A phenylalanine on a loop of the target is where we begin, because four side chains of our starting nanobody gather around this one ring. The target is a putative restriction endonuclease domain-containing protein from Clostridium neonatale, possibly just one domain of it.

Here is the target: MLLNKIESLLSKNFIINPSTSYLEQINFFDTIIEIVTDNKNNKCYTEKLFLYDKLKVKEYWIIDFNKNHIFIYKLPKDNFDLQIYDLDDDLKTTITKKLQIDI

And here is the starting nanobody: EVQLQASGGGLVQAGGSLRLSCAASGSDFSLMASAWYRQSPGKERELVAKSLFVLTHYADSVKGRFTISNDAAKNTVDLQMNSLKPEDTAVYYCNALFVDLSSSSPRRADVWGQGTQVTVSS

In silico complex, binder last:
Amino acid sequence: MLLNKIESLLSKNFIINPSTSYLEQINFFDTIIEIVTDNKNNKCYTEKLFLYDKLKVKEYWIIDFNKNHIFIYKLPKDNFDLQIYDLDDDLKTTITKKLQIDI
Amino acid sequence: EVQLQASGGGLVQAGGSLRLSCAASGSDFSLMASAWYRQSPGKERELVAKSLFVLTHYADSVKGRFTISNDAAKNTVDLQMNSLKPEDTAVYYCNALFVDLSSSSPRRADVWGQGTQVTVSS
């Protein structure tokens, strides 16, 4: 259930929309989160996925408020997975409050 | 609607090779993840290989002999099987996760192909 995954995330080290200055420290974080808010062809599903896999990121979330879903990638090669969750208005409100994000 | 069609099975001598192919039919869906499973008589279906993005995983019994690959442009999932053994005899099934990201309400499909028989004689 998505709410359980959000509660688990909040107990871990995570960073939202990391800048390039954080790339050398990226493995300090358990989870990397990218927020998508527009309808443009977004690099989070392509170039950034490739980048974070190369950097050995363990877990990568794409929270897409434009397309109303969350992609949760687990990237370690011995335990990789992709889970996709739909977002409704209640979940969007919960997520923005719990993660303290402006959209 | 997305449908998967598996092909490439057959009878082969031990030590031989086969290439299984699983082709999608349906428009506007992108392949996100794929897997091959197999089932021998009297046994449960077991994972053979899986793929997500550039990541691959293989069952211990097939490592070094089998290779999963994807062609996102053709929406195909292939399993190259080399150095086949009689123990590889089974019905092989493909599975794939497709996502249509082109609409404002994206849809997804977790789809199974029909099985293809692989028989390895010794």

We number straight along each chain, without an antibody scheme, which makes that ring the target's Phe80. The binder's CDR2 lies against it, while CDR1 and CDR3 reach nearby strands. Every structure and binding change here is computed, and none is measured in the lab. Each candidate is compared with the baseline, the best design so far.

We start with Phe53Leu in CDR2 and Pro106Val in CDR3, and the predicted grip loosens sharply. Phe53 had rested on the target's Leu49, Phe50 and Asp53, and Pro106 on its Lys67 and His69. Now no reliable pose emerges. Losing a broad ring against a helix could be costly, but the two substitutions share the blame.

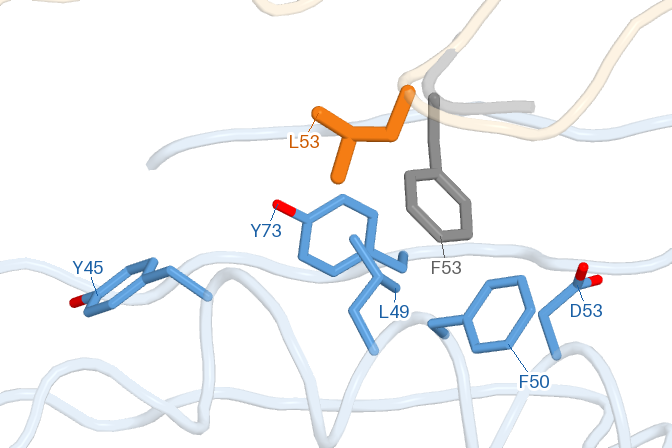
Phe53Leu near the target's Leu49, Phe50 and Asp53, with the old side chain gray, the new one orange and target residues blue. Each close-up shows one of several predicted models, with close polar atoms joined by dashes; the discussion ignores those that don't recur across predictions.

The Ala33Ile candidate, changed in CDR1, is predicted to bind more favorably than the baseline. Alanine makes no lasting contact, whereas isoleucine reaches the target's Leu82. The longer hydrocarbon side chain probably fills space beside that leucine and shields it from water. We carry Ile33 forward.

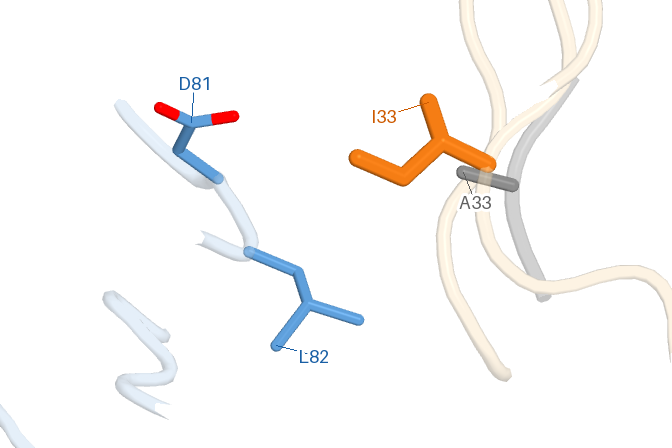
Ala33Ile with the target's Asp81 and Leu82.

Swap in Pro106Val by itself, and we get a weaker predicted binder. Valine meets the same target residues as proline, Lys67 and His69, so the contacts don't explain the loss. Proline restrains the backbone, which may help CDR3 in this setting. The baseline stays.

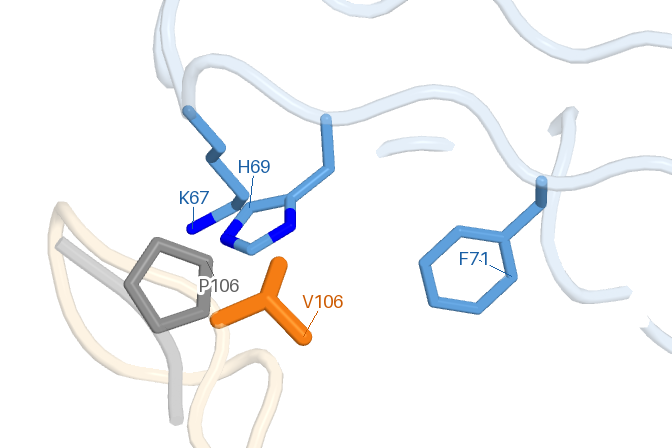
Pro106Val with the target's Lys67, His69 and Phe71.

The Thr56Leu candidate, altered in CDR2, is modelled to engage the target less strongly. Both side chains only graze the target's Lys77 and Phe80, although the binder's Val54 gains contact with the target's Phe50. Leucine seems to give up a hydroxyl without finding anywhere to bury itself, and we leave it behind.

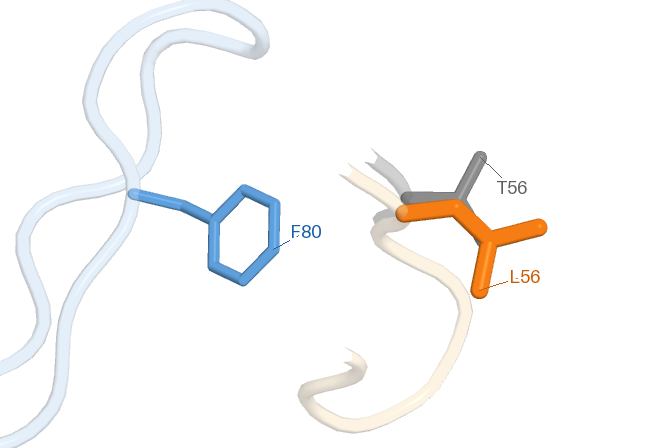
Thr56Leu beside the target's Phe80.

Relative to the baseline, Leu55Met in CDR2 weakens the computed association. Methionine keeps leucine's contacts with the target's Leu75 and Phe80 and adds its Asp53, while the binder's Ser104 gains a backbone hydrogen bond to the target's Asn68. Extra contacts are no guarantee, then. Perhaps branched leucine fits better than a flexible chain, and it stays.

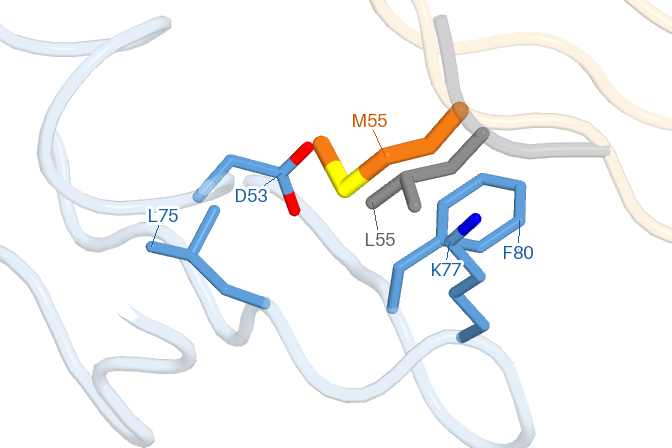
Leu55Met among the target's Asp53, Leu75, Lys77 and Phe80.

Val54Thr in CDR2, together with Pro106Val, is expected to bind more tightly than the baseline. Position 54 still only brushes the target's Asp53, and position 106 keeps its partners. But the binder's Leu55 now also meets the target's Leu49, Asp53 and Tyr73, while the binder's Met32 leaves the target's Phe71 and Leu82. Since Pro106Val alone hurt this same baseline, I infer that polar Thr54 helps, alone or through the pairing, perhaps by reseating CDR2. Both substitutions enter the baseline.

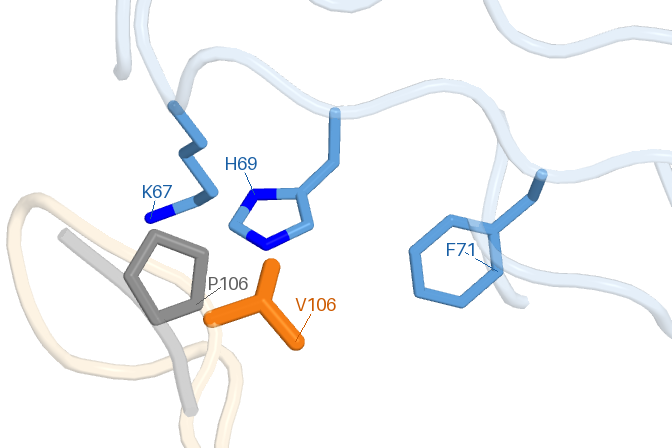
Pro106Val, one of this pair, with the target's Lys67, His69 and Phe71.

With Leu101Ala and Ser104Asn, both in CDR3, the modelled grip slackens drastically. Leu101 had leaned on the target's Tyr45 and made a backbone hydrogen bond to its Lys67, while Ser104 hardly reached the target. The candidate has no dependable pose. Trimming away a hydrophobic anchor is the likelier cause, though neither change is isolated. We keep neither.

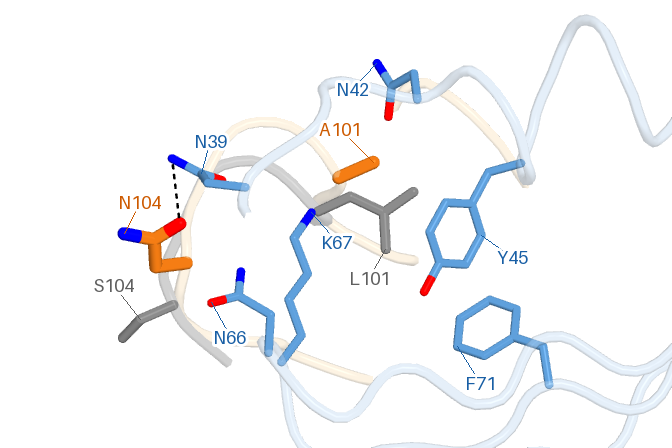
Leu101Ala and Ser104Asn near the target's Tyr45, Asn66, Lys67 and Phe71.

In the modelled complex, Ser51Arg in CDR2 binds far less favorably. Arginine, like serine, scarcely touches the target's Phe80. Some contacts appear elsewhere, but the binder's Leu55 loses the target's Leu49, Asp53 and Tyr73. A bulky residue here may distort the loop, so serine remains.

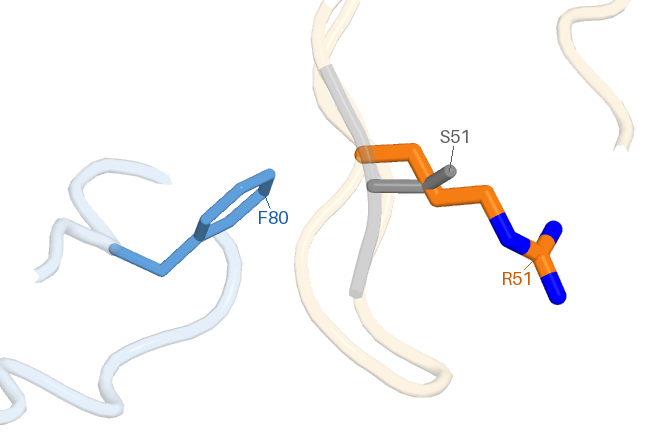
Ser51Arg near the target's Phe80.

Put in Ser51Ile and Thr56Ile, and the binder comes out much weaker in the prediction. In the current baseline, Thr56 makes backbone-to-backbone hydrogen bonds with the target's Asp78, Asn79 and Phe80, plus another hydrogen bond to Asp78. Ile56 makes none, and Ile51 adds no real contact. The salt bridge from the binder's Lys50 to the target's Asp81 goes too. Either substitution could be unseating CDR2, and we drop both.

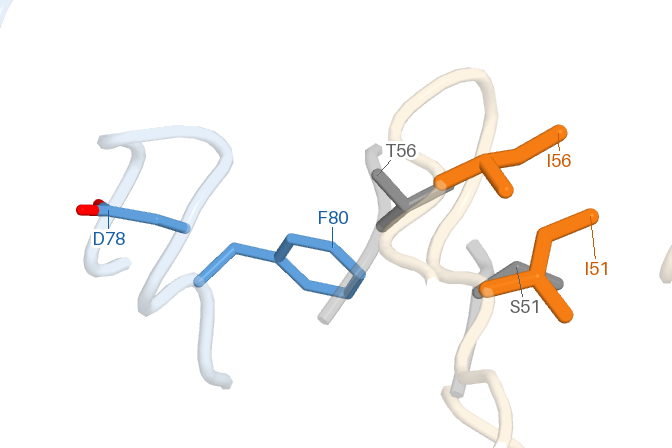
Thr56Ile and Ser51Ile with the target's Asp78 and Phe80.

The Ser103Arg candidate, changed in CDR3, is predicted to engage about as strongly as the baseline. Either residue bonds to the target's Lys67 through its backbone, which presumably makes the side chain unimportant. The binder's framework Lys63 loses a hydrogen bond to the target's Asn79 at no evident cost. The baseline stands.

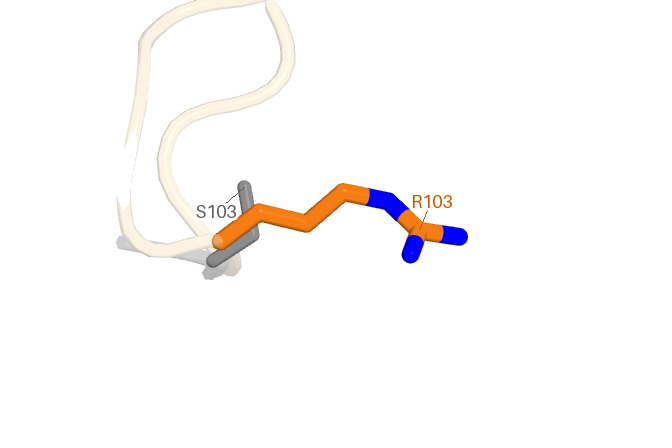
Ser103Arg, with no target residue close enough to be drawn.

Compared with the baseline, Tyr58Leu in CDR2 weakens the predicted association. Tyrosine lies against the target's Asp78 and pairs with its backbone, while leucine holds no steady contact. The binder's Thr56 also loses its backbone bonds to the target's Asn79 and Phe80. Position 58 seems to support its neighbors' pairing, and tyrosine stays.

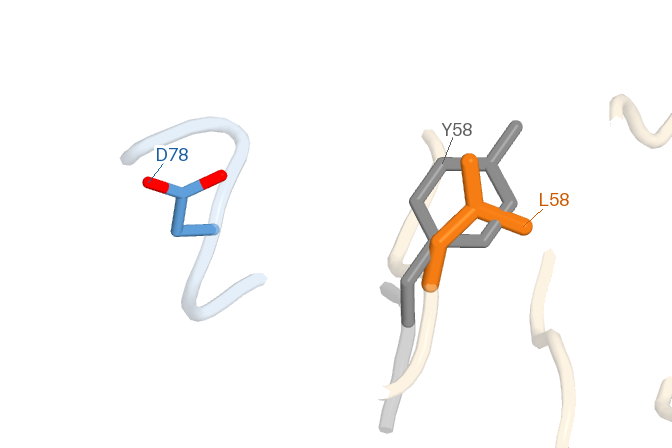
Tyr58Leu beside the target's Asp78.

Leu55Arg in CDR2, with Arg108Phe in CDR3, is expected to bind less tightly. Arg55 forms a salt bridge with the target's Asp53 but gives up its Leu49 and Tyr73. Phe108 finds the target's Phe71, at the price of arginine's backbone bond and packing at the target's Ile84 and its salt bridge to Asp86. The pose shifts as well, so blame is hard to divide. Neither is kept.

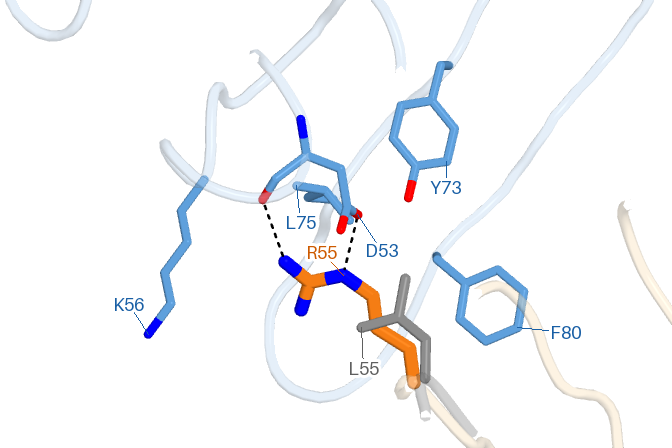
Leu55Arg with the target's Asp53, Tyr73, Leu75 and Phe80, the old binder laid onto the new pose.

With Tyr58Arg and Ser103Thr, the computed grip neither tightens nor loosens appreciably. Arg58 keeps both packing and a backbone hydrogen bond with the target's Asp78, and adds a salt bridge. Thr103 retains the backbone bond to the target's Lys67. Arginine apparently can stand in for tyrosine, but without a gain the baseline holds.

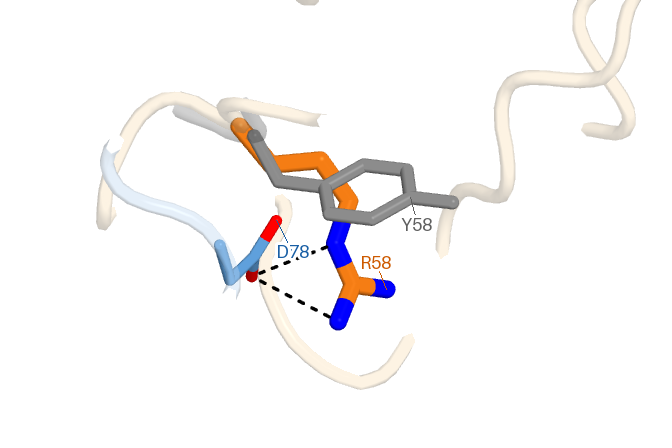
Tyr58Arg beside the target's Asp78.

Lys50Arg with Thr54Leu, both in CDR2, is predicted to bind far less favorably. Arg50 preserves lysine's packing on the target's Phe80 and salt bridge to Asp81, and adds a bond to Phe80's backbone. Leu54 grazes the target's Phe50 instead of its Asp53. Meanwhile the binder's Leu55 loses the target's Tyr73, and Thr56 loses its backbone pairing with the target's Asp78. Either larger side chain might displace the loop, and we discard both.

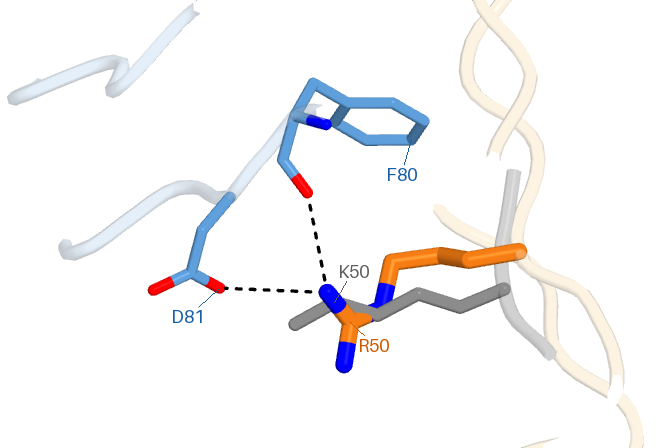
Lys50Arg with the target's Phe80 and Asp81.

Bring in Leu55Lys and Tyr58Lys, and we expect a weaker binder. Lys55 bridges to the target's Asp53 and bonds to its Leu75 backbone but, like arginine, abandons the target's Leu49 and Tyr73. Lys58 has no stable contact, and the binder's Thr56 lets go of the target's Asp78. Positive charge alone seems insufficient beside these aspartates, so the baseline is unchanged.

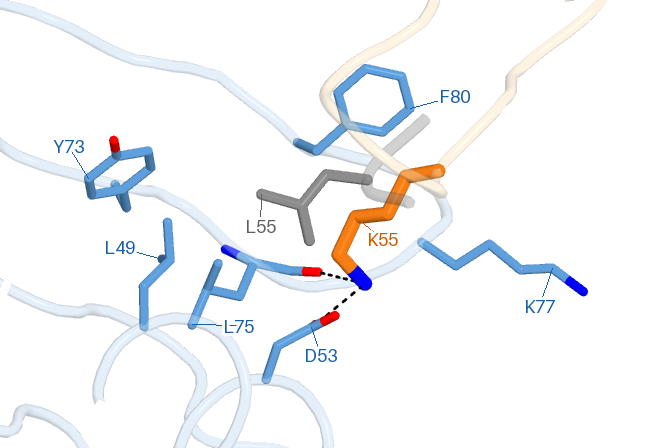
Leu55Lys among the target's Leu49, Asp53, Tyr73, Leu75 and Phe80.

The His57Tyr candidate, again in CDR2, is modelled to engage the target more strongly. Histidine touches the target's Asn79 and Phe80 and bonds to the Phe80 backbone, whereas tyrosine rests only on Asn79. The contacts don't account for the gain, though the larger ring may simply sit better. Tyr57 joins the baseline.

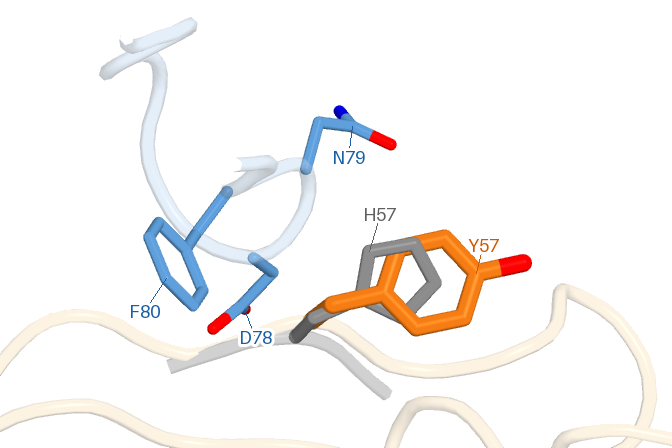
His57Tyr with the target's Asp78, Asn79 and Phe80.

That gives us the best design overall, carrying Ala33Ile, Val54Thr, His57Tyr and Pro106Val. It is predicted to bind far better than the start, with moderate confidence in the interface.

Here is its sequence: EVQLQASGGGLVQAGGSLRLSCAASGSDFSLMISAWYRQSPGKERELVAKSLFTLTYYADSVKGRFTISNDAAKNTVDLQMNSLKPEDTAVYYCNALFVDLSSSSVRRADVWGQGTQVTVSS

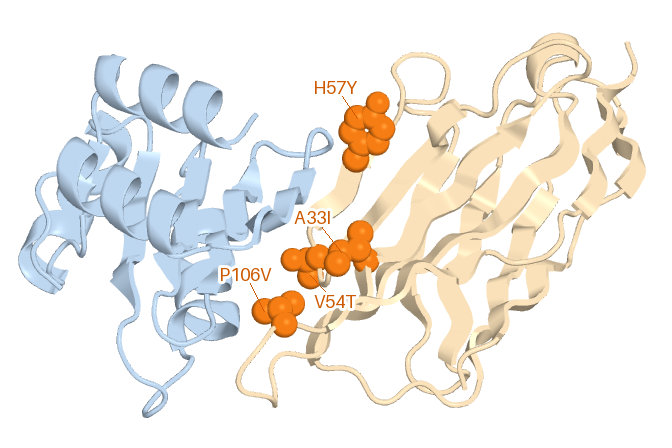
The final complex, with the target pale blue, the binder pale orange and the side chains that differ from the start as orange spheres.

So what does this target want? The predictions favor a CDR2 that covers the target's Phe80 and pairs with the backbone from Asp78 to Phe80. That means threonine at binder position 56, tyrosine at 57, tyrosine or possibly arginine at 58, and Lys50 reaching the target's Asp81. Alongside, they favor hydrophobic packing: the binder's Leu52 and Leu55 at the target's Tyr73 and Phe80, Phe53 at its Leu49 and Phe50, and Ile33 at its Leu82. In CDR3, Leu101 covers the target's Tyr45 and Phe71, and Arg108 holds its Ile84 and Asp86, while position 103 is tolerant. Several of these preferences rest only on contacts or paired substitutions.

The predictions also favor a small residue at binder position 51 and, tentatively, a small polar one at 54. They argue against bulk at 51, hydrocarbon side chains at 56, and trading Leu55's packing for a salt bridge.